Fitting a nanobody to a bacterial Dabb family protein

How do you grip a surface that is part grease, part amide and part charge? The target here, a bacterial Dabb family protein, presents a helix on which hydrocarbon side chains sit among glutamines and a lysine. A binder has to cover the nonpolar parts without leaving the polar groups stranded, cut off from water with no partner to replace it.

The target sequence: MIKHIVFFKLSEDGMNQKDEIVNKLNNLKNEIDFIVDLEVGLNFAQEDRACDISLIVILNSKEDLEAYAVHDKHIPVVQFIKQYATESKVVDYEVK

The starting nanobody: QVQLQESGGGLVQAGGSLRLSCAGSGRVFFKAYYAWFRQAPGKEREFVSSIVGRPNIIVYRDSVKGRFTIARDNAANAVYLQMNSLKPEDTAVYYCAADRLNGFDDYWGQGTQVTVSS

Co-folded model of the target and the binder:
């Protein structure tokens, strides 16, 4: 199994859109049938190193991660987030 | 490997037009994300326009909608920003960005200066 983890930092305008970003990310679970599980989190701690939003996606394989990345339902969500994200970081790893 | 090179910036009077070009090198990305951002001195970099997918899904910042047009030419591996009815508040360094969507990787050009005089 694969965990795909993404952290986003948002612009000032993006902070006003955080709930819509969360809603769009959560809806991916309903629109992409090979997603095993999906979790979206809003950061509550104020630290210089903190990001604003976390995304965790669980997939069965690296092939499903590739299909997820270019999925027609995922692409508009990426486009929306990229209007407001100043930074994103990713970790992809296999689960024992 | 993606490399981006912007061109077409310059000085223009208010109400004038400029066309920015962003040339990419490497593999053609017909589903890839391309965007224009801009940054004025002392301000956060801000979104201008993006194009992604097939068929193209295009978004504009509200303040440029109807004045700016983004276009993609996959044969030329290029993205354009046609900027009409330019205003002094459009003055900024304009950056081209791309994402292959294989891992949320952002590639950025070096930027091109646009200056709109009143």
């Amino acid at each position: 199994m694969i965990k795909h983890i993404v952290f986003f930092k948002l612009s000032e305008d993006g902070m006003n859109q955080k709930d819509e970003i969360v809603n769009k990310l959560n809806n991916l679970k309903n629109e992409i049938d090979f997603i095993v599980d999906l979790e979206v989190g809003l950061n509550f701690a104020q630290e210089d190193r903190a990001c604003d939003i976390s995304l965790i996606v669980i997939l069965n394989s690296k092939e499903d991660l590739e299909a997820y990345a270019v999925h027609d339902k995922h692409i508009p969500v990426v486009q929306f987030i990229k209007q407001y994200a100043t930074e994103s970081k990713v970790v992809d790893y296999e689960v024992k | 490997q993606v490399q981006l090179q912007e061109s077409g910036g310059g000085l223009v009077q208010a109400g004038g037009s400029l066309r920015l070009s962003c040339a990419g090198s490497g593999r053609v990305f017909f589903k890839a994300y391309y965007a224009w951002f801009r940054q004025a001195p002392g301000k956060e970099r801000e979104f201008v326009s993006s194009i992604v997918g097939r068929p193209n899904i295009i978004v504009y910042r509200d303040s440029v909608k109807g004045r700016f047009t983004i276009a993609r030419d996959n044969a030329a591996n290029a993205v354009y920003l046609q900027m009409n009815s330019l205003k002094p508040e459009d003055t900024a360094v304009y950056y081209c960005a791309a994402d292959r969507l294989n891992g949320f990787d952002d590639y950025w050009g070096q930027g091109t200066q646009v200056t709109v005089s009143s």

All structures here are modeled, and every verdict on binding is a prediction drawn from those models, with nothing measured. Residues are numbered sequentially along each chain, without an antibody numbering scheme.

At the start, the nanobody's three binding loops, CDR1, CDR2 and CDR3, gather around the target's I75, Q79 and K82, while its framework reaches the target's S11, E12 and Q83. A script picks the substitutions, and each trial is built on and compared with the best design so far, the incumbent.

Trial 1 changes V to R at position 52, a CDR2 residue that packs against the target's I75 and Q79. The predicted hold on the target is far looser, and no reliable pose emerges. Arginine probably brings too much length and charge to a spot occupied by a compact hydrocarbon.

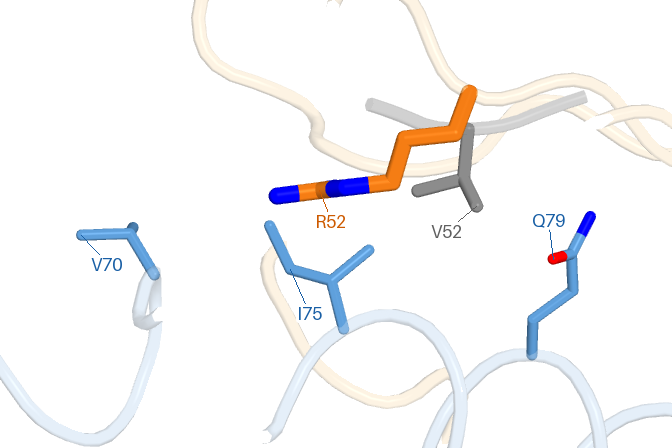
V to R at position 52, laid onto the earlier pose near target V70, I75 and Q79, with the old side chain gray, the new one orange and the target's residues blue. The close-ups each come from a single predicted structure, whose polar contacts are dashed; the text follows the consensus of the predictions, so the two can differ.

Trial 2 combines Y to Q at position 33 with G to V at position 103. The CDR1 tyrosine lies against the target's Q79 and K82, while the CDR3 glycine has no steady contact. The variant is predicted to bind far less tightly than the incumbent, and its placement is uncertain. Losing the ring's broad surface could be responsible, as could restricting the loop's flexible glycine.

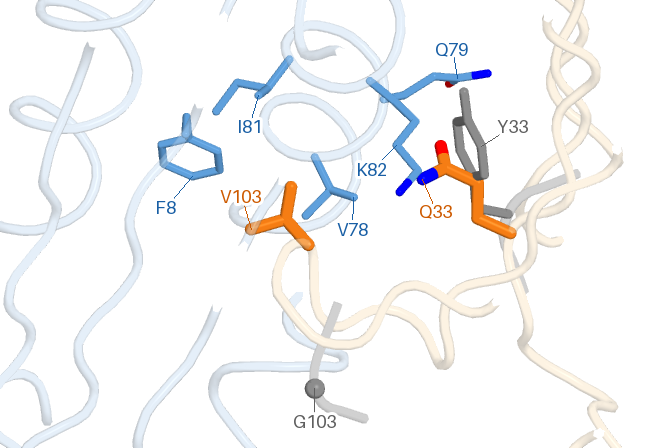
Y to Q at position 33 and G to V at position 103, with target F8, V78, Q79, I81 and K82.

Trial 3 makes two CDR3 substitutions, N to D at position 102 and F to W at position 104. The old residues only graze the target's A69 and S88, respectively. In the model, the pair seems to hurt badly, leaving no dependable pose. Light contact need not mean spare room, and either the new charge or the larger ring may be hard to accommodate.

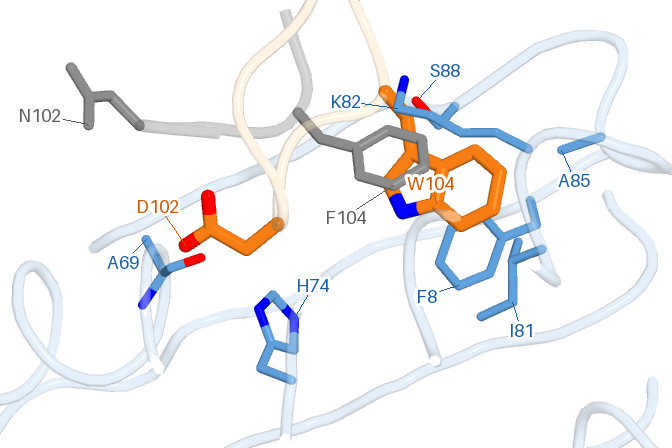
N to D at position 102 and F to W at position 104, laid onto the earlier pose near target F8, A69, H74, I81, K82, A85 and S88.

Trial 4 tests Y to V at position 33 alone, replacing the ring that rests on the target's Q79 and K82. Predicted binding goes down, and the complex has no clear arrangement. Hydrophobicity alone is apparently insufficient here: valine probably cannot cover those long side chains as tyrosine does.

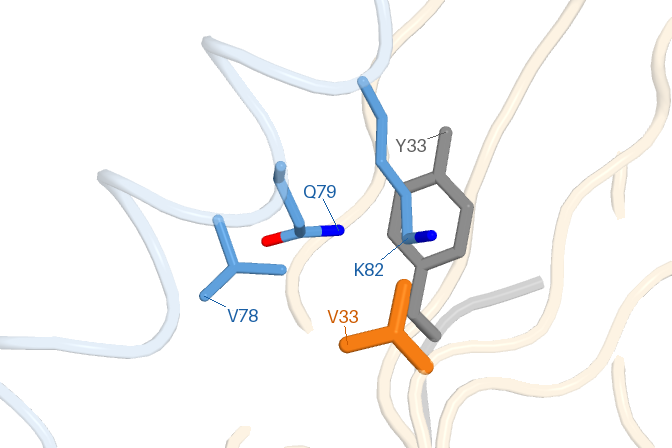
Y to V at position 33, with target V78, Q79 and K82.

Trial 5 pairs S to Q at position 50 with F to Q at position 104. The CDR2 serine hydrogen bonds to the target's Q79, and the phenylalanine brushes the target's S88. The computed result is a large loss relative to the incumbent, with no trustworthy pose. Glutamine may be too long to replace the serine, too polar to replace the ring, or both.

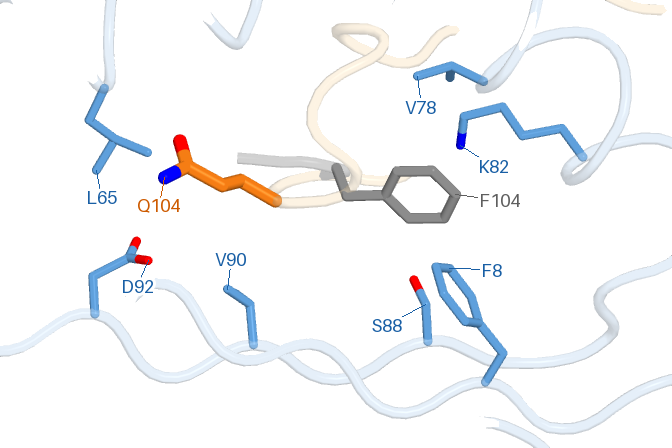
F to Q at position 104, laid onto the earlier pose near target F8, L65, V78, K82, S88, V90 and D92.

Trial 6 changes G to A at position 53, a CDR2 residue with no steady target contact. This helps predicted binding, and the variant becomes the incumbent. The alanine makes no steady contact either, but the binder's nearby P55 now packs on the target's I75, and its I57 on the target's P76. Alanine allows fewer backbone conformations than glycine, so it may settle the loop into a shape that presents its neighbors better.

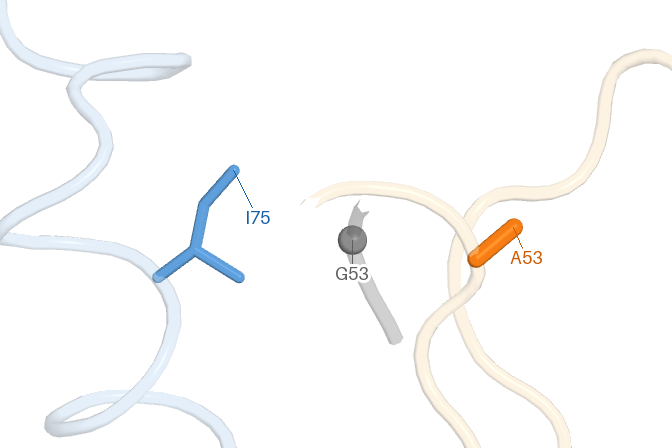
G to A at position 53, with target I75.

Trial 7 brings together Y to D at position 33 and N to L at position 102. The tyrosine covers the target's Q79 and K82, and the asparagine just reaches the target's A69. The modeled grip is much looser, and the pose is unresolved. Aspartate could in principle pair with the lysine, but it gives up the ring's packing surface. The leucine may carry its own cost.

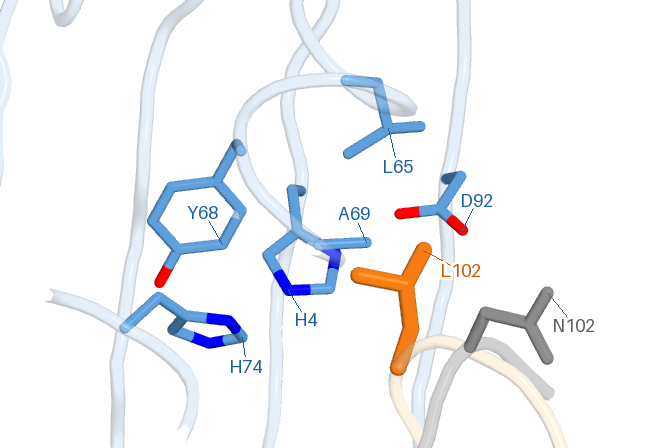
N to L at position 102, with target H4, L65, Y68, A69, H74 and D92.

Trial 8 makes Y to K at position 33 and V to L at position 59 in CDR2. Both old residues pack on the target's Q79, and the tyrosine also meets its K82. The complex is predicted to be less tight than the incumbent's. The nanobody adopts a different pose, with K33 forming a salt bridge to the target's E66 and L59 lying against the target's E66 and A67. Repulsion from the target's K82 might encourage the move, and the new contacts apparently fail to repay it.

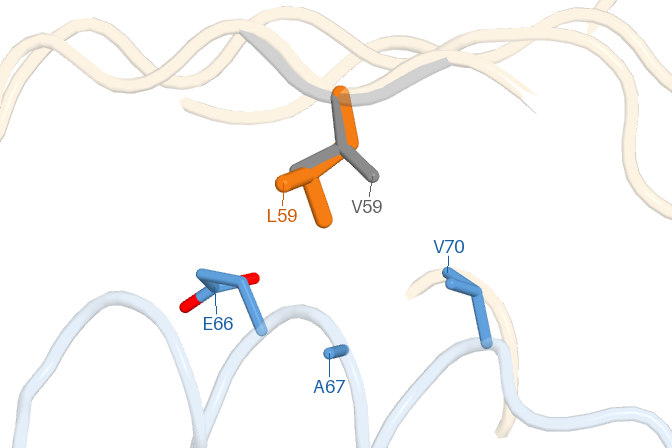
V to L at position 59, with the old binder laid onto the new pose near target E66, A67 and V70.

Trial 9 changes S to T at position 50 and R to K at position 54, both in CDR2. The serine hydrogen bonds to the target's Q79, and the arginine skims the target's I75. Together they seem to hurt the predicted binding severely, and no convincing pose remains. Threonine's extra methyl might crowd the site, but the contacts do not explain so large an effect from such conservative substitutions.

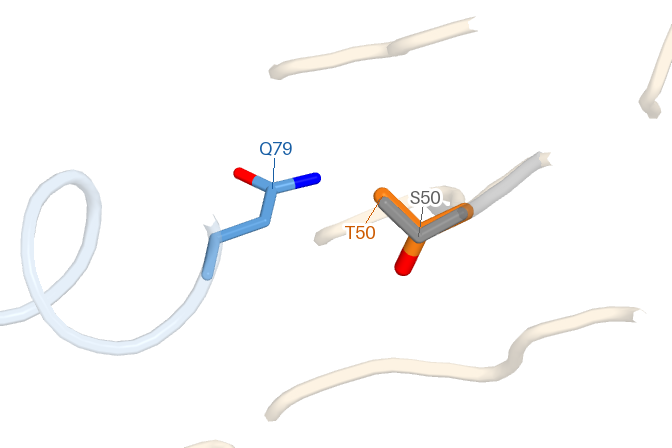
S to T at position 50, laid onto the earlier pose near target Q79.

Trial 10 combines I to F at position 57 with L to V at position 101. The CDR2 isoleucine packs on the target's P76 and Q79 and makes a backbone hydrogen bond to the latter. The CDR3 leucine rests on the target's I75. Computed binding falls. V101 keeps that contact, and CDR3 gains others with the target's A69 and K82, but F57 only grazes the target's Q79. The binder's V59 and D99 also lose their packing on the target's Q79 and K82, respectively. These losses plausibly outweigh the gains.

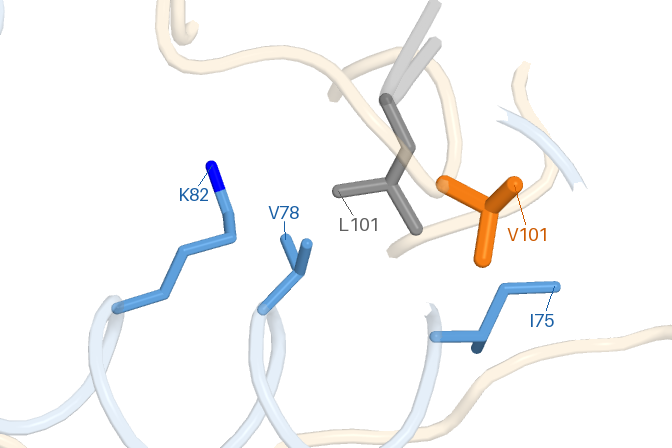
L to V at position 101, with target I75, V78 and K82.

Trial 11 makes V to I at position 59 and F to Y at position 104. The valine touches the target's Q79, and in the current incumbent the phenylalanine packs on the target's V78. The prediction is a gain, and both substitutions are carried forward. I59 keeps the target's Q79 and extends to its Q83, while Y104 has no steady contact. Isoleucine's extra reach is a tempting explanation, though neither substitution is tested alone.

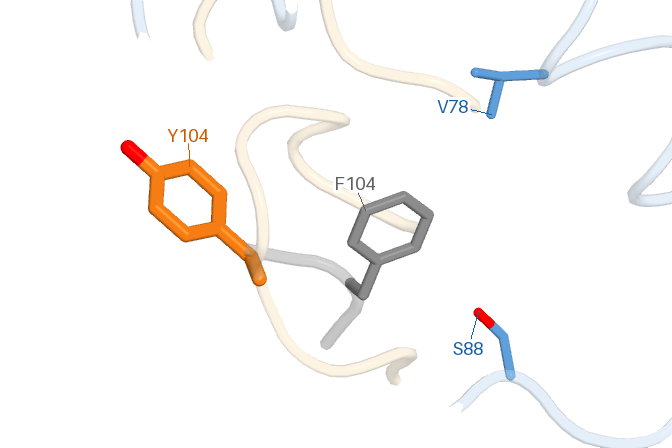
F to Y at position 104, with target V78 and S88.

Trial 12 changes I to V at position 58 and I to F at position 59. The first isoleucine has only a glancing contact with the target's Q79, and the second spans the target's Q79 and Q83. Predicted binding suffers heavily. V58 still brushes the target's Q79 and F59 adds the target's F80 to its contacts, but the binder's P55 loses its packing on the target's P76. The larger ring, or the trimmed residue beside it, may unseat CDR2.

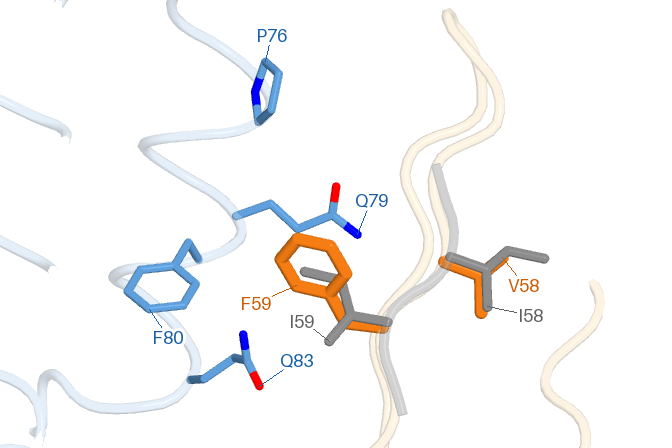
I to V at position 58 and I to F at position 59, with target P76, Q79, F80 and Q83.

Trial 13 pairs Y to V at position 33 with I to V at position 57. The tyrosine packs on the target's Q79 and K82, and the isoleucine on its P76 and Q79. The expected hold is far looser. V33 touches the same residues as the tyrosine, while V57 keeps its packing and backbone hydrogen bond with the target's Q79 but no longer reaches P76. The binder's K31 gains contacts with the target's V70 and D72, and its L101 with the target's A69. These probably cannot make up for smaller side chains along the helix.

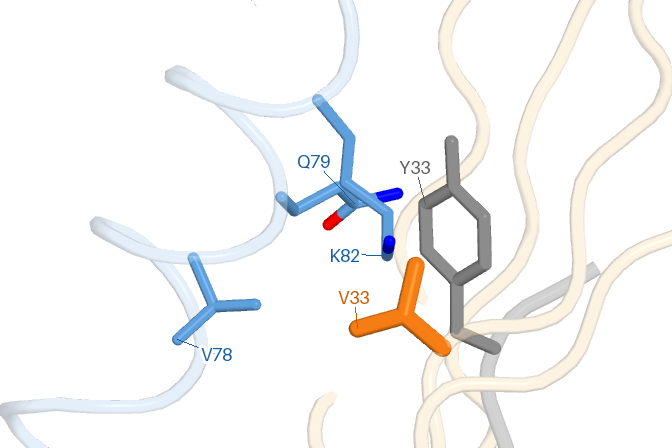
Y to V at position 33, with target V78, Q79 and K82.

Trial 14 makes L to E at position 101 and D to G at position 106, both in CDR3. The leucine packs on the target's I75, and the aspartate forms a salt bridge with the target's K82. The complex is predicted to bind more tightly, and this variant becomes the incumbent.

G106 makes no steady contact, but E101 still packs on the target's I75 and adds a backbone hydrogen bond to the target's Q79. The binder's N102 now hydrogen bonds to the backbone of the target's A69, the backbone of G103 bonds to the target's K82, and Y104 reaches the target's F8. CDR2 gives up its hydrogen bonds to the target's Q79, along with the packing of V52 on the target's I75. Glycine may let CDR3 settle closer while glutamate's methylenes stand in for leucine, but the credit belongs to the pair.

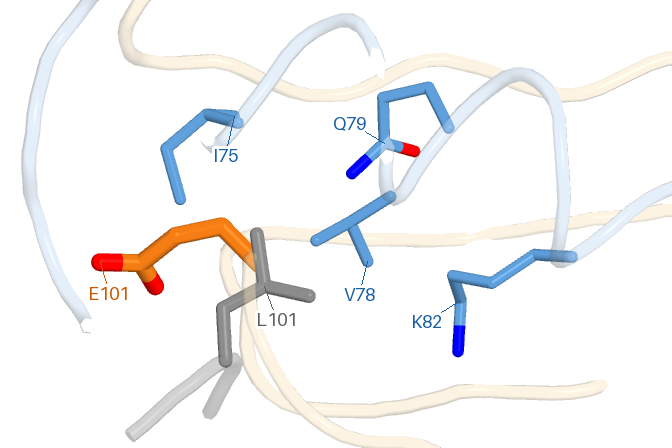
L to E at position 101, with target I75, V78, Q79 and K82.

Trial 15 combines Y to Q at position 33 with Y to F at position 104. Y33 rests on the target's Q79 and K82, while Y104 now nestles among the target's F8, V78, I81, K82 and S88. The modeled effect is strongly harmful, and the pose shifts. Q33 hydrogen bonds to the target's Q79, and F104 keeps the target's F8 and V78 while making a backbone hydrogen bond to its S88. CDR2 recovers some contacts, but E101 loses its hold on the target's I75 and Q79. The new hydrogen bonds seem a poor exchange for the lost packing.

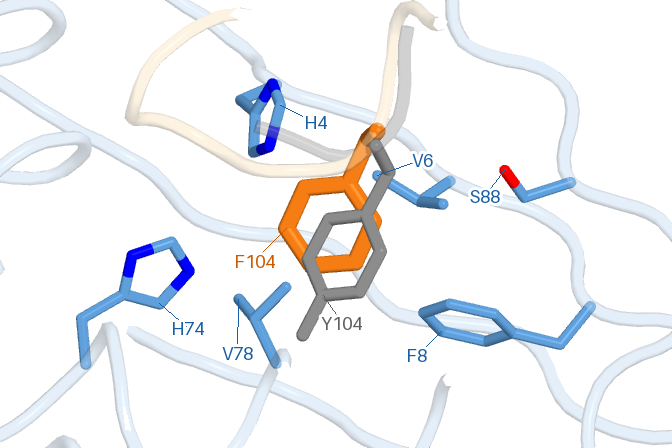
Y to F at position 104, with the old binder laid onto the new pose near target H4, V6, F8, H74, V78 and S88.

Trial 16 changes D to E at position 99 and E to D at position 101 in CDR3. The aspartate forms a salt bridge with the target's K82, and the glutamate contacts the target's I75 and Q79. Predicted binding drops sharply, with no reliable pose. Net charge is unchanged, so geometry is the likely cause: a longer residue 99 may misplace its carboxylate, and a shorter residue 101 offers less hydrocarbon for packing.

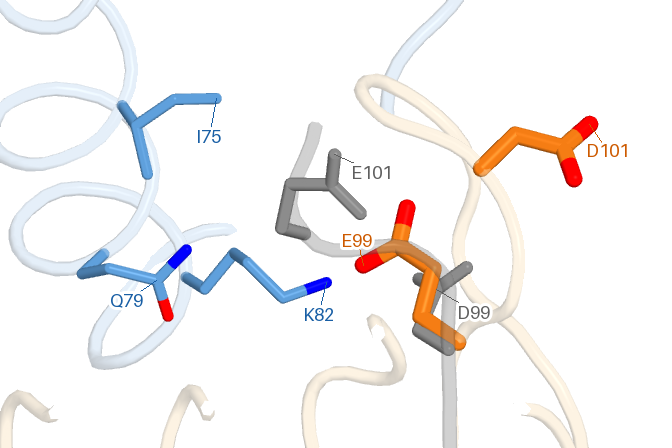
D to E at position 99 and E to D at position 101, laid onto the earlier pose near target I75, Q79 and K82.

The best design overall comes from trial 14. It carries G to A at position 53, V to I at position 59, L to E at position 101, F to Y at position 104 and D to G at position 106. It has a confidently modeled interface and is predicted to bind far better than the start.

Its sequence: QVQLQESGGGLVQAGGSLRLSCAGSGRVFFKAYYAWFRQAPGKEREFVSSIVARPNIIIYRDSVKGRFTIARDNAANAVYLQMNSLKPEDTAVYYCAADRENGYDGYWGQGTQVTVSS

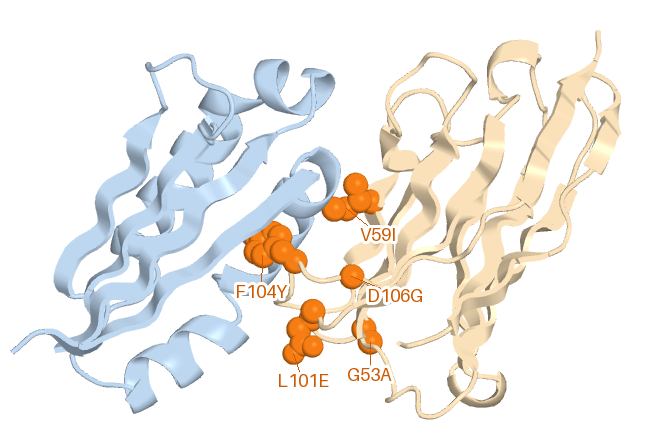
The whole final complex, with the target pale blue, the binder pale orange and the side chains that differ from the start as orange spheres.

The predictions favor a binder that covers the target's helix from I75 to Q83 with closely fitted side chains. That means tyrosine at binder position 33 over the target's Q79 and K82, a compact valine at 52, and isoleucines at 57 and 59 against the target's P76, Q79 and Q83. Alanine at 53 appears to help by shaping CDR2.

In CDR3, the models favor aspartate at 99 paired with the target's K82, glutamate at 101 together with glycine at 106, and tyrosine at 104 against the patch around the target's F8, V78 and I81. The framework rounds out the interface, with F47 on the target's Q83 and R61 paired with the target's D13, though the binder's E44 and E46 remain close to like charges.

The predictions argue against replacing the ring at binder position 33 with a smaller or charged side chain, and against arginine at 52. Less certainly, since these come only in pairs, they discourage phenylalanine at 57 or 59, larger residues at 50, and exchanging the acids at 99 and 101. Throughout, a new contact is worth having only if the rest of the interface fits well around it.